# Antibody Fv designs against a four-helix bundle copper-binding protein from Nitrososphaerota

Target: MSSTSNPTATLHNPKYVECIEACNHCANACEYCATLCSREEDVKMLLKCIELCEYCADVCRISSKYMSKDSHYAQAICETCAKVCDACAKECESHTNMDHCQQCAQACRQCAEECRKMSR

Starting Fv, each chain numbered sequentially: VH: QVQLVQSGGEVKKPGASVKVSCKASGYTDDILTLSWVRQAPGQGLEWMGWINSYRNFSKYAQKVQGRVSMTIDTHTSTANMELRSLRSDDTAVYYCAKPSRGYGGSSKNRGKDVWGQGTTVTVSS VL: DVVMTQSPLSLPVTLGQPASISCRSSQSLVDKDGNNWLSWFQQRPGQSPRRLIYKASNRVSGVPDRFSGSGSGTDFTLKISRVEAEDVGVYYCMQSLQEPRTFGGGTKVEIK

Predicted complex (target, then binder):
């Protein structure tokens, strides 16, 4: 992850550093993917993708927040986050002609895997 | 199939405004996006702009920026293009068009456009 | 704005013979993934334009296979392998990589 090569140390809860980074990355990727999808000429074919990306961004941000707060509920929210990220990734993957959807799906799959590690 | 039917031709004086309407018909549901293209007499095609009504994203050609407004009423499947402060060089046939990109797999309509029949706007100096 | 230049402006052809139309853009039309955002349109006399080719070489559904597109970057070609009477009209290239989308000046195809 880019944070380990950053000359300025990034302050993350050390219990969850990989998962926090994955969630932050995924949230940003989903927001931009939804934005690009909303501007496509064929936006009607992308409505479900937009919806799932926005849900995924929301849950990833909440997960990052709970992990940063060292919340007792961090594992529970990450469990939900993994499910939402998988659903978002599946939808984004179906849009094979859209590079931003494919990149977003990769971020979602990585995030889901980190979140599943939290639930084990 | 979607068909695009445009309003009738108009004759305007310089400085006036014109509103060209474009109605989608057929068994296909609402349109969300639409492009406008014009063609001056004896000349080529000129893109005017594009409206995406999903989250109100639009882009207009710089030549008409500030004078043009495009809307889609999704309930009536009717688009409008208004061009204000008309000049003689705005005389043209105005077309609405809906491209069908057909992404995510094969489609018998991939790449097909639907175009309106054109609306002649004449600006008499 | 990206300037699109077509040649020739007028192309008289004999029925059954090939025709070739050239289009040049002032900027590369290749995106980061290697796609060329160039389309070809046909406008028959008295009719609205229709798209024949998208992404430089992909034929739109229902377009006869005698139409083919080729080229990359800044130089593109539309070919009609055997011209038929129904191919009379004006052909336009259009780029859609950069806003605003811009058309070439057109090539009028006529039967000799």
């Amino acid at each position: 992850m880019s944070s380990t090569s950053n000359p300025t140390a990034t302050l993350h809860n050390p219990k969850y550093v990989e998962c926090i980074e994955a969630c932050n990355h995924c949230a940003n990727a989903c927001e931009y993917c939804a934005t690009l999808c909303s501007r496509e000429e064929d936006v009607k074919m992308l409505l479900k993708c937009i919806e799932l990306c926005e849900y995924c961004a929301d849950v990833c941000r909440i997960s990052s927040k709970y992990m940063s707060k060292d919340s007792h509920y961090a594992q529970a929210i990450c469990e939900t986050c993994a499910k939402v990220c998988d659903a978002c990734a599946k939808e984004c993957e179906s849009h094979t002609n859209m590079d931003h959807c494919q990149q977003c799906a990769q971020a979602c799959r990585q995030c889901a895997e980190e979140c599943r590690k939290m639930s084990r | 199939q979607v068909q695009l039917v445009q309003s009738g031709g108009e004759v305007k004086k310089p400085g006036a405004s014109v509103k060209v309407s474009c109605k989608a018909s057929g068994y296909t549901d609402d349109i969300l996006t639409l492009s406008w293209v014009r063609q001056a007499p004896g000349q080529g095609l000129e893109w005017m702009g594009w409206i995406n009504s999903y989250r109100n994203f639009s882009k207009y050609a710089q030549k008409v920026q500030g004078r043009v407004s495009m809307t889609i009423d999704t309930h009536t499947s009717t688009a409008n293009m208004e061009l204000r402060s008309l000049r003689s060089d705005d005389t043209a046939v105005y077309y609405c068009a809906k491209p069908s990109r057909g992404y995510g797999g094969s489609s018998k309509n991939r790449g097909k456009d639907v175009w309106g029949q054109g609306t002649t706007v004449t600006v008499s100096s | 704005d990206v300037v699109m230049t077509q040649s020739p402006l007028s192309l008289p052809v004999t029925l059954g013979q090939p025709a070739s139309i050239s289009c040049r853009s002032s900027q590369s039309l290749v995106d980061k993934d290697g796609n060329n955002w160039l389309s070809w349109f046909q406008q028959r006399p008295g009719q609205s334009p229709r798209r024949l080719i998208y992404k430089a070489s992909n034929r739109v559904s229902g377009v006869p296979d005698r139409f083919s597109g080729s080229g990359s970057g800044t130089d593109f070609t539309l070919k009609i392998s055997r011209v038929e009477a129904e191919d009379v009209g004006v052909y336009y290239c259009m780029q859609s990589l950069q806003e605003p989308r811009t058309f070439g000046g057109g090539t009028k195809v006529e039967i000799k």

All structures and binding effects here come from computational predictions of the complex, not from measurements.

## 1. CDR-H1, H2 and L1

This design combines heavy-chain D30F and Y54T with light-chain K32G and D33G. The parent, the starting Fv, has no reliable pose, so the old residues have no assignable contacts. Predicted binding is reduced, and with the variant equally hard to place, the cause is unclear.

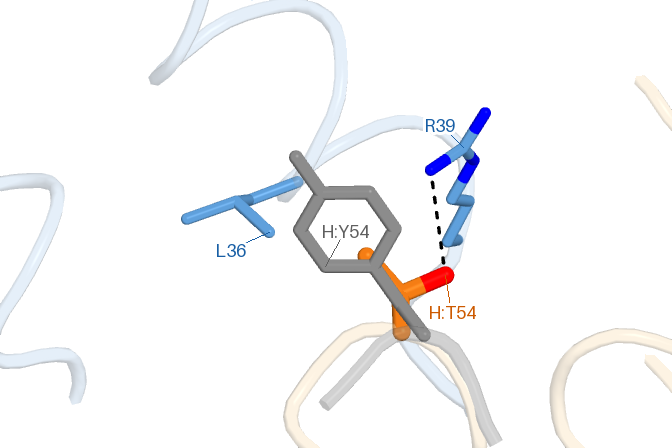
Heavy-chain Y54T near target L36 and R39, with the parent overlaid on the new pose (old side chain gray, new orange, target blue). Dashes in these pictures mark polar contacts in a single prediction; a bond that most other predictions lack is treated as absent in the text.

## 2. CDR-H1 and H2

Heavy-chain D29Y and N52F put aromatic rings in place of polar residues with no known partners. The pair reduces predicted binding. The added hydrophobic surface yields no dependable pose.

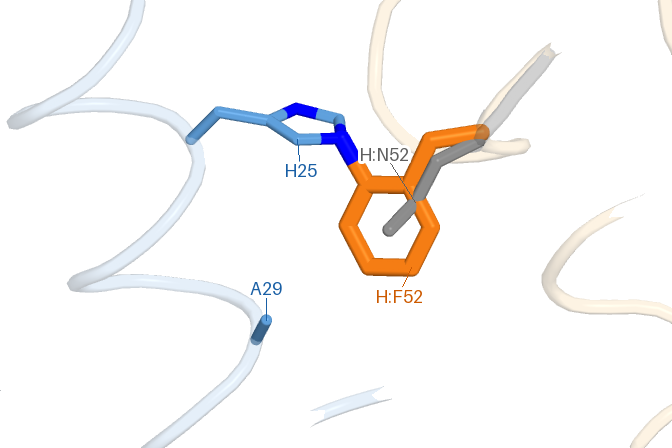
Heavy-chain N52F near target H25 and A29, with the parent overlaid.

## 3. CDR-H2, L1 and L3

Heavy-chain F57L shrinks a hydrophobic side chain, while light-chain D33Y and R101I remove charges, all at sites with unknown contacts. Predicted binding is reduced, and docking remains too uncertain to say why.

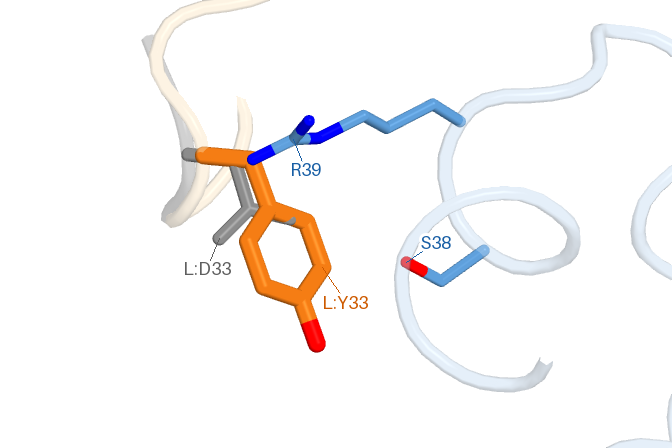
Light-chain D33Y near target S38 and R39, with the parent overlaid.

## 4. CDR-H2 and H3

Heavy-chain W50R, N52K and F57D add charges to CDR-H2, and Y103W enlarges a CDR-H3 ring. The original partners are unknown. This design has reduced predicted binding and no trustworthy interface to explain it.

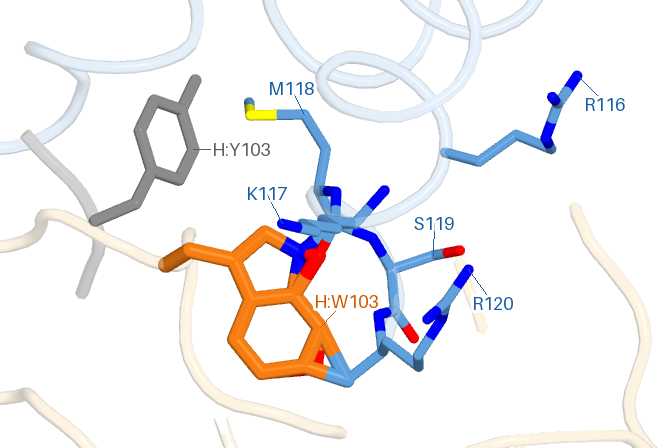
Heavy-chain Y103W near target R116 to R120, with the parent overlaid.

## 5. CDR-H2, H3 and L1

Heavy-chain Y54D, R101Y and Y103F join light-chain K32Y, redistributing rings and charges on the undocked parent. Together they reduce predicted binding, and the pose stays unresolved.

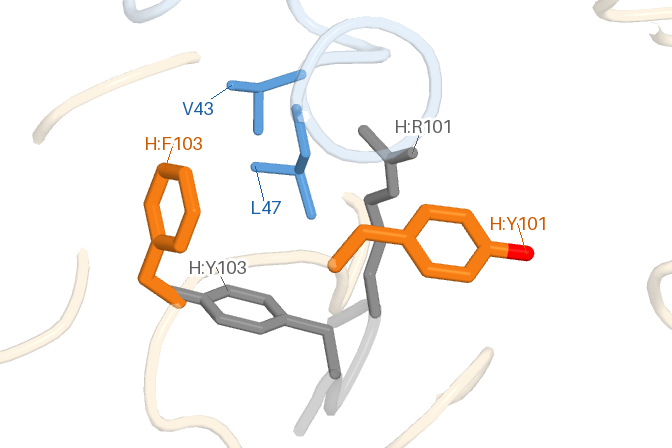
Heavy-chain Y103F and R101Y near target V43 and L47, with the parent overlaid.

## 6. CDR-H1 and H3

Heavy-chain L32K adds a charge and S100G frees the backbone, at positions without established contacts. Predicted binding is reduced, with no credible pose to interpret.

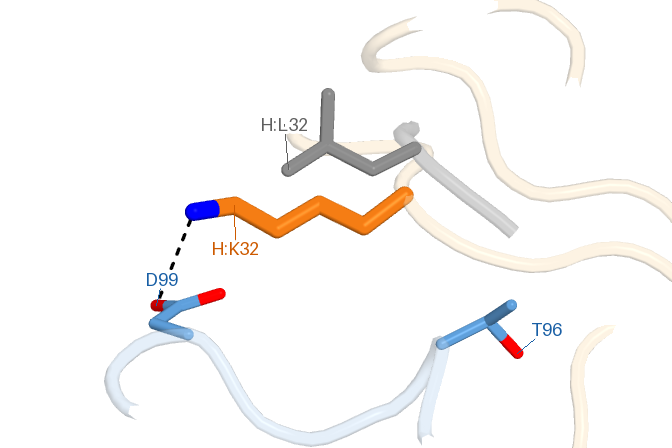
Heavy-chain L32K near target T96 and D99, with the parent overlaid.

## 7. CDR-H3 and L1

Heavy-chain R101Y is paired with light-chain K32R; neither old residue has a known partner. Predicted binding is improved, a pose emerges, and this design becomes the parent.

Light-chain R32 forms a salt bridge with target D99 and hydrogen-bonds to the T96 backbone. It also lies against target N97, hydrogen-bonding to it through its own backbone. Arginine's broad, charged tip plausibly suits this polar loop and neighboring acid. Heavy-chain Y101 makes no consistent contact here, though neither change is tested alone.

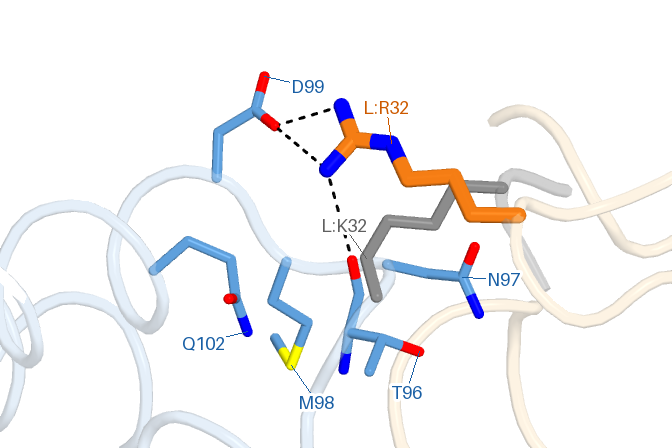
Light-chain K32R beside target T96, N97, D99 and Q102, with the parent overlaid.

## 8. CDR-H1, H3 and L3

The changes are heavy-chain T33S and P99K with light-chain E99Y. In the parent, T33 rests against target E41, P99 grazes it, and E99 has no stable partner. Predicted binding is reduced.

Heavy-chain S33 hydrogen-bonds to the target E41 backbone, heavy-chain K99 pairs with target D42, and light-chain Y99 hydrogen-bonds to target E40. However, the pose shifts, and light-chain D31 and R32 lose their hydrogen bonds to the target's T96–N97 loop. That loss may outweigh the gains.

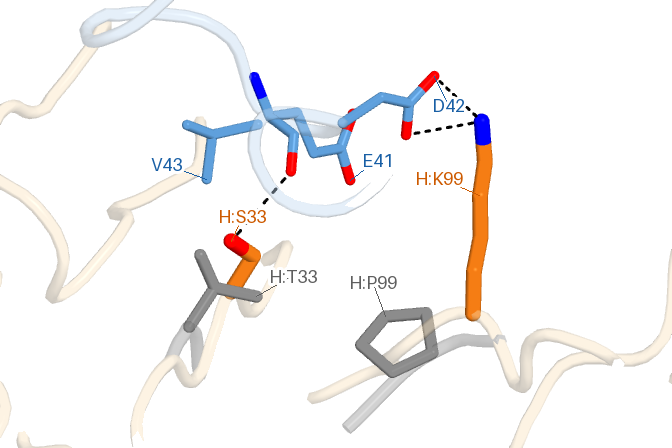
Heavy-chain T33S and P99K beside target E41, D42 and V43.

## 9. CDR-H2, H3 and L3

This design combines heavy-chain N52Q and P99K with light-chain S96D. N52 hydrogen-bonds to the backbone of target S38 and E40 and touches V43; P99 brushes target E41, and S96 has no regular contact. The result is improved predicted binding, and all three changes carry forward.

Heavy-chain Q52 keeps the same contacts, K99 still only brushes target E41, and light-chain D96 remains unengaged. Elsewhere, heavy-chain D29 gains a salt bridge with target K44. This may help, but it also appears in design 8, so the contacts explain little.

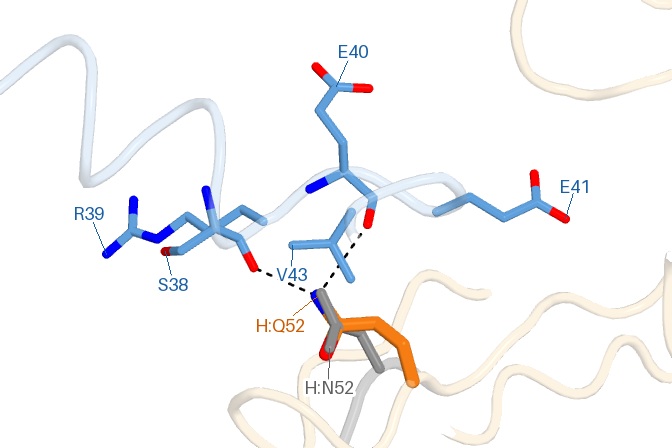
Heavy-chain N52Q beside target S38, R39, E40, E41 and V43.

## 10. CDR-H1 and H3

The heavy chain receives T33S, Y103D, G104D and K112L. T33 is only just in contact with target E41, and the others have no steady partners. Predicted binding is improved, making this the parent.

Heavy-chain S33 settles against target E41 and hydrogen-bonds to its backbone, perhaps because losing a methyl allows a closer approach. Heavy-chain K99 gains a salt bridge with target D42 and S107 reaches target M45, although I31 leaves target V43. The other new residues make no lasting contact, but could act through CDR-H3's shape. T33S and P99K also occur in design 8, so their value probably depends on context.

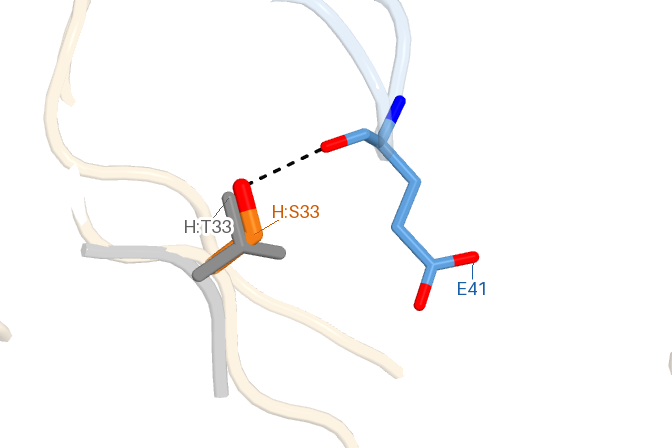
Heavy-chain T33S beside target E41.

## 11. CDR-L1 and L3

The light chain receives R32K, D33S and R101G. R32 engages target T96, N97 and D99, D33 hydrogen-bonds to T96 and N97, and R101 forms a salt bridge with E41. These changes reduce predicted binding.

Light-chain K32 keeps the salt bridge and its backbone bond to target N97, but loses the T96 bond and the packing on N97. S33 holds only target T96, and G101 contacts nothing consistently. Heavy-chain K99 and R110 gain salt bridges with target E41 and D42 respectively, apparently without compensating. Charge alone may not replace arginine's shape.

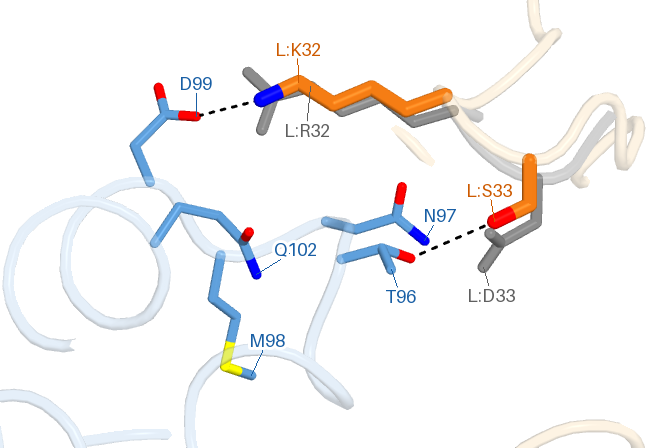
Light-chain R32K and D33S beside target T96, N97, D99 and Q102.

## 12. CDR-H1 and L1

Heavy-chain I31M accompanies light-chain R32F and D33P. I31 touches target L47, while R32 and D33 bond to the target's T96–D99 stretch. Predicted binding is greatly reduced.

Heavy-chain M31 spreads across target V43, K44 and L47. However, light-chain F32 disengages, P33 merely rests on target T96, and D31 loses target N97. Neither new light-chain side chain can hydrogen-bond, so the likely cause is the collapse of this polar network.

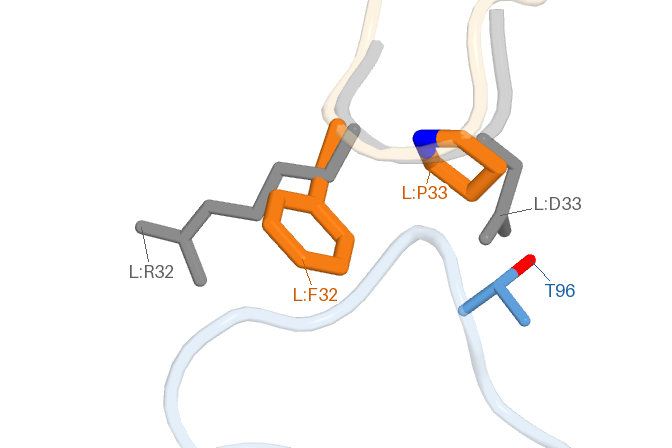
Light-chain R32F and D33P near target T96, with the parent overlaid.

## 13. CDR-H2, H3, L1 and L3

Heavy-chain Y54F and Y101R join light-chain D33N and E99S. Y54 lies against target S38, V43, L47 and I50. In this parent, Y101 hydrogen-bonds to target D42 and packs against K44 and M45. D33 bonds to target T96 and N97, and E99 sits near the like-charged target E41. The combination sharply reduces predicted binding.

Heavy-chain F54 preserves the packing, but R101 gives up tyrosine's contacts and puts a positive charge near target K44, a plausible penalty. Light-chain N33 contacts only target T96, and heavy-chain S33 and S35 lose their hydrogen bonds to target E41. Any relief of repulsion from light-chain S99 appears insufficient.

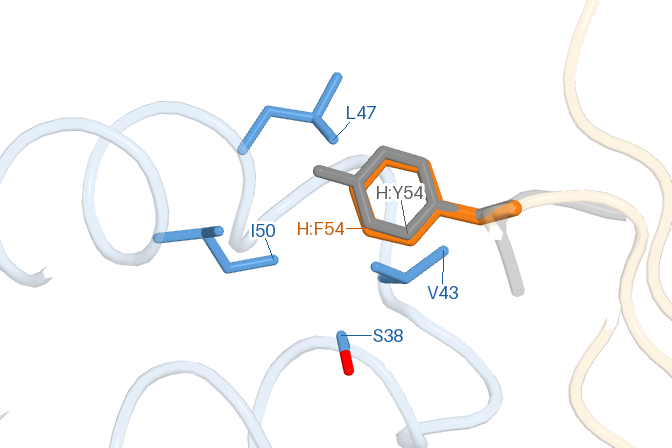
Heavy-chain Y54F beside target S38, V43, L47 and I50.

## 14. CDR-H1, H3 and L1

This design carries heavy-chain S33T and Y101F with light-chain R32G. S33 bonds to the target E41 backbone, Y101 contacts target D42, K44 and M45, and R32 spans target T96, N97 and D99. Predicted binding is reduced.

Heavy-chain T33 only skims target E41, and F101, lacking the hydroxyl, keeps just target K44. Light-chain G32 has no persistent contact, and D31 again loses target N97, suggesting that R32 helps position its neighbor. Any of these losses could contribute.

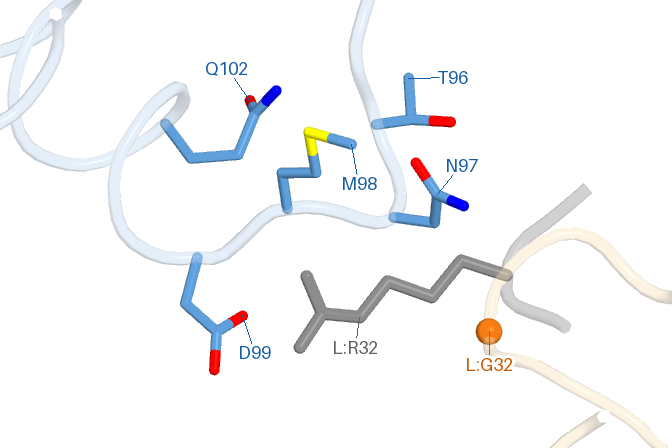
Light-chain R32G beside target T96, N97, D99 and Q102.

## 15. CDR-H1 and H2

The heavy-chain changes are I31K and R55P. I31 packs against target L47, while R55 touches target S38 and forms a salt bridge with E54. Predicted binding is greatly reduced, and no reliable pose remains. Lysine may fit poorly between hydrophobic target L47 and positive K44, while proline removes a charge partner and could distort CDR-H2.

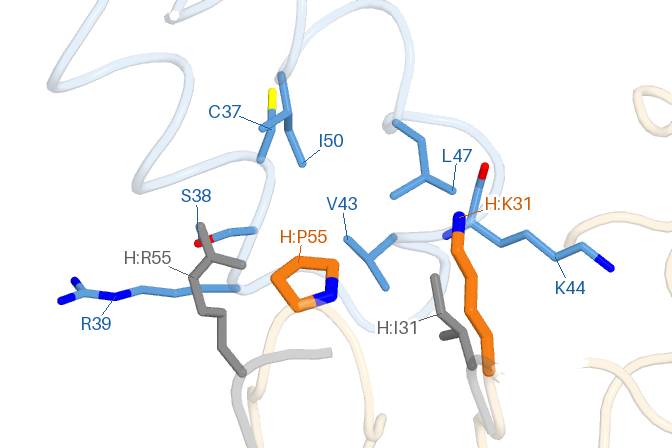
Heavy-chain R55P and I31K overlaid on the parent's pose, near target S38, V43, K44, L47 and I50.

## What the predictions favor

Design 10 is the best overall, with predicted binding greatly improved over the start and a moderately confident interface. It carries heavy-chain T33S, N52Q, P99K, R101Y, Y103D, G104D and K112L, plus light-chain K32R and S96D.

Final Fv: VH: QVQLVQSGGEVKKPGASVKVSCKASGYTDDILSLSWVRQAPGQGLEWMGWIQSYRNFSKYAQKVQGRVSMTIDTHTSTANMELRSLRSDDTAVYYCAKKSYGDDGSSKNRGLDVWGQGTTVTVSS VL: DVVMTQSPLSLPVTLGQPASISCRSSQSLVDRDGNNWLSWFQQRPGQSPRRLIYKASNRVSGVPDRFSGSGSGTDFTLKISRVEAEDVGVYYCMQDLQEPRTFGGGTKVEIK

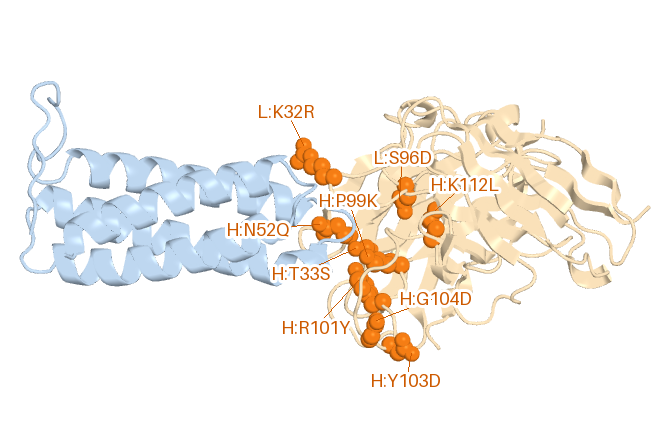
The final complex, with the target pale blue, the Fv pale orange and side chains changed from the start as orange spheres.

The predictions favor holding two target loops at once, though no change was tested alone. The T96–D99 stretch suits light-chain R32 flanked by hydrogen-bonding D31 and D33. The acidic E40–D42 loop suits small hydroxyl side chains at heavy-chain 33 and 35, an amide at heavy-chain 52, and positive charges at heavy-chain 99 and light-chain 101, with heavy-chain W50 packed alongside.

On the adjoining helix, target V43, L47 and I50 favor hydrophobic cover from heavy-chain I31 and the ring at heavy-chain 54. Heavy-chain Y101 links target D42, K44 and M45, while heavy-chain D29 and R55 complement target K44 and E54.

The models argue against placing positive charge near target K44, stripping CDR-L1 of its polar side chains, or gaining contacts at one target loop by releasing the other.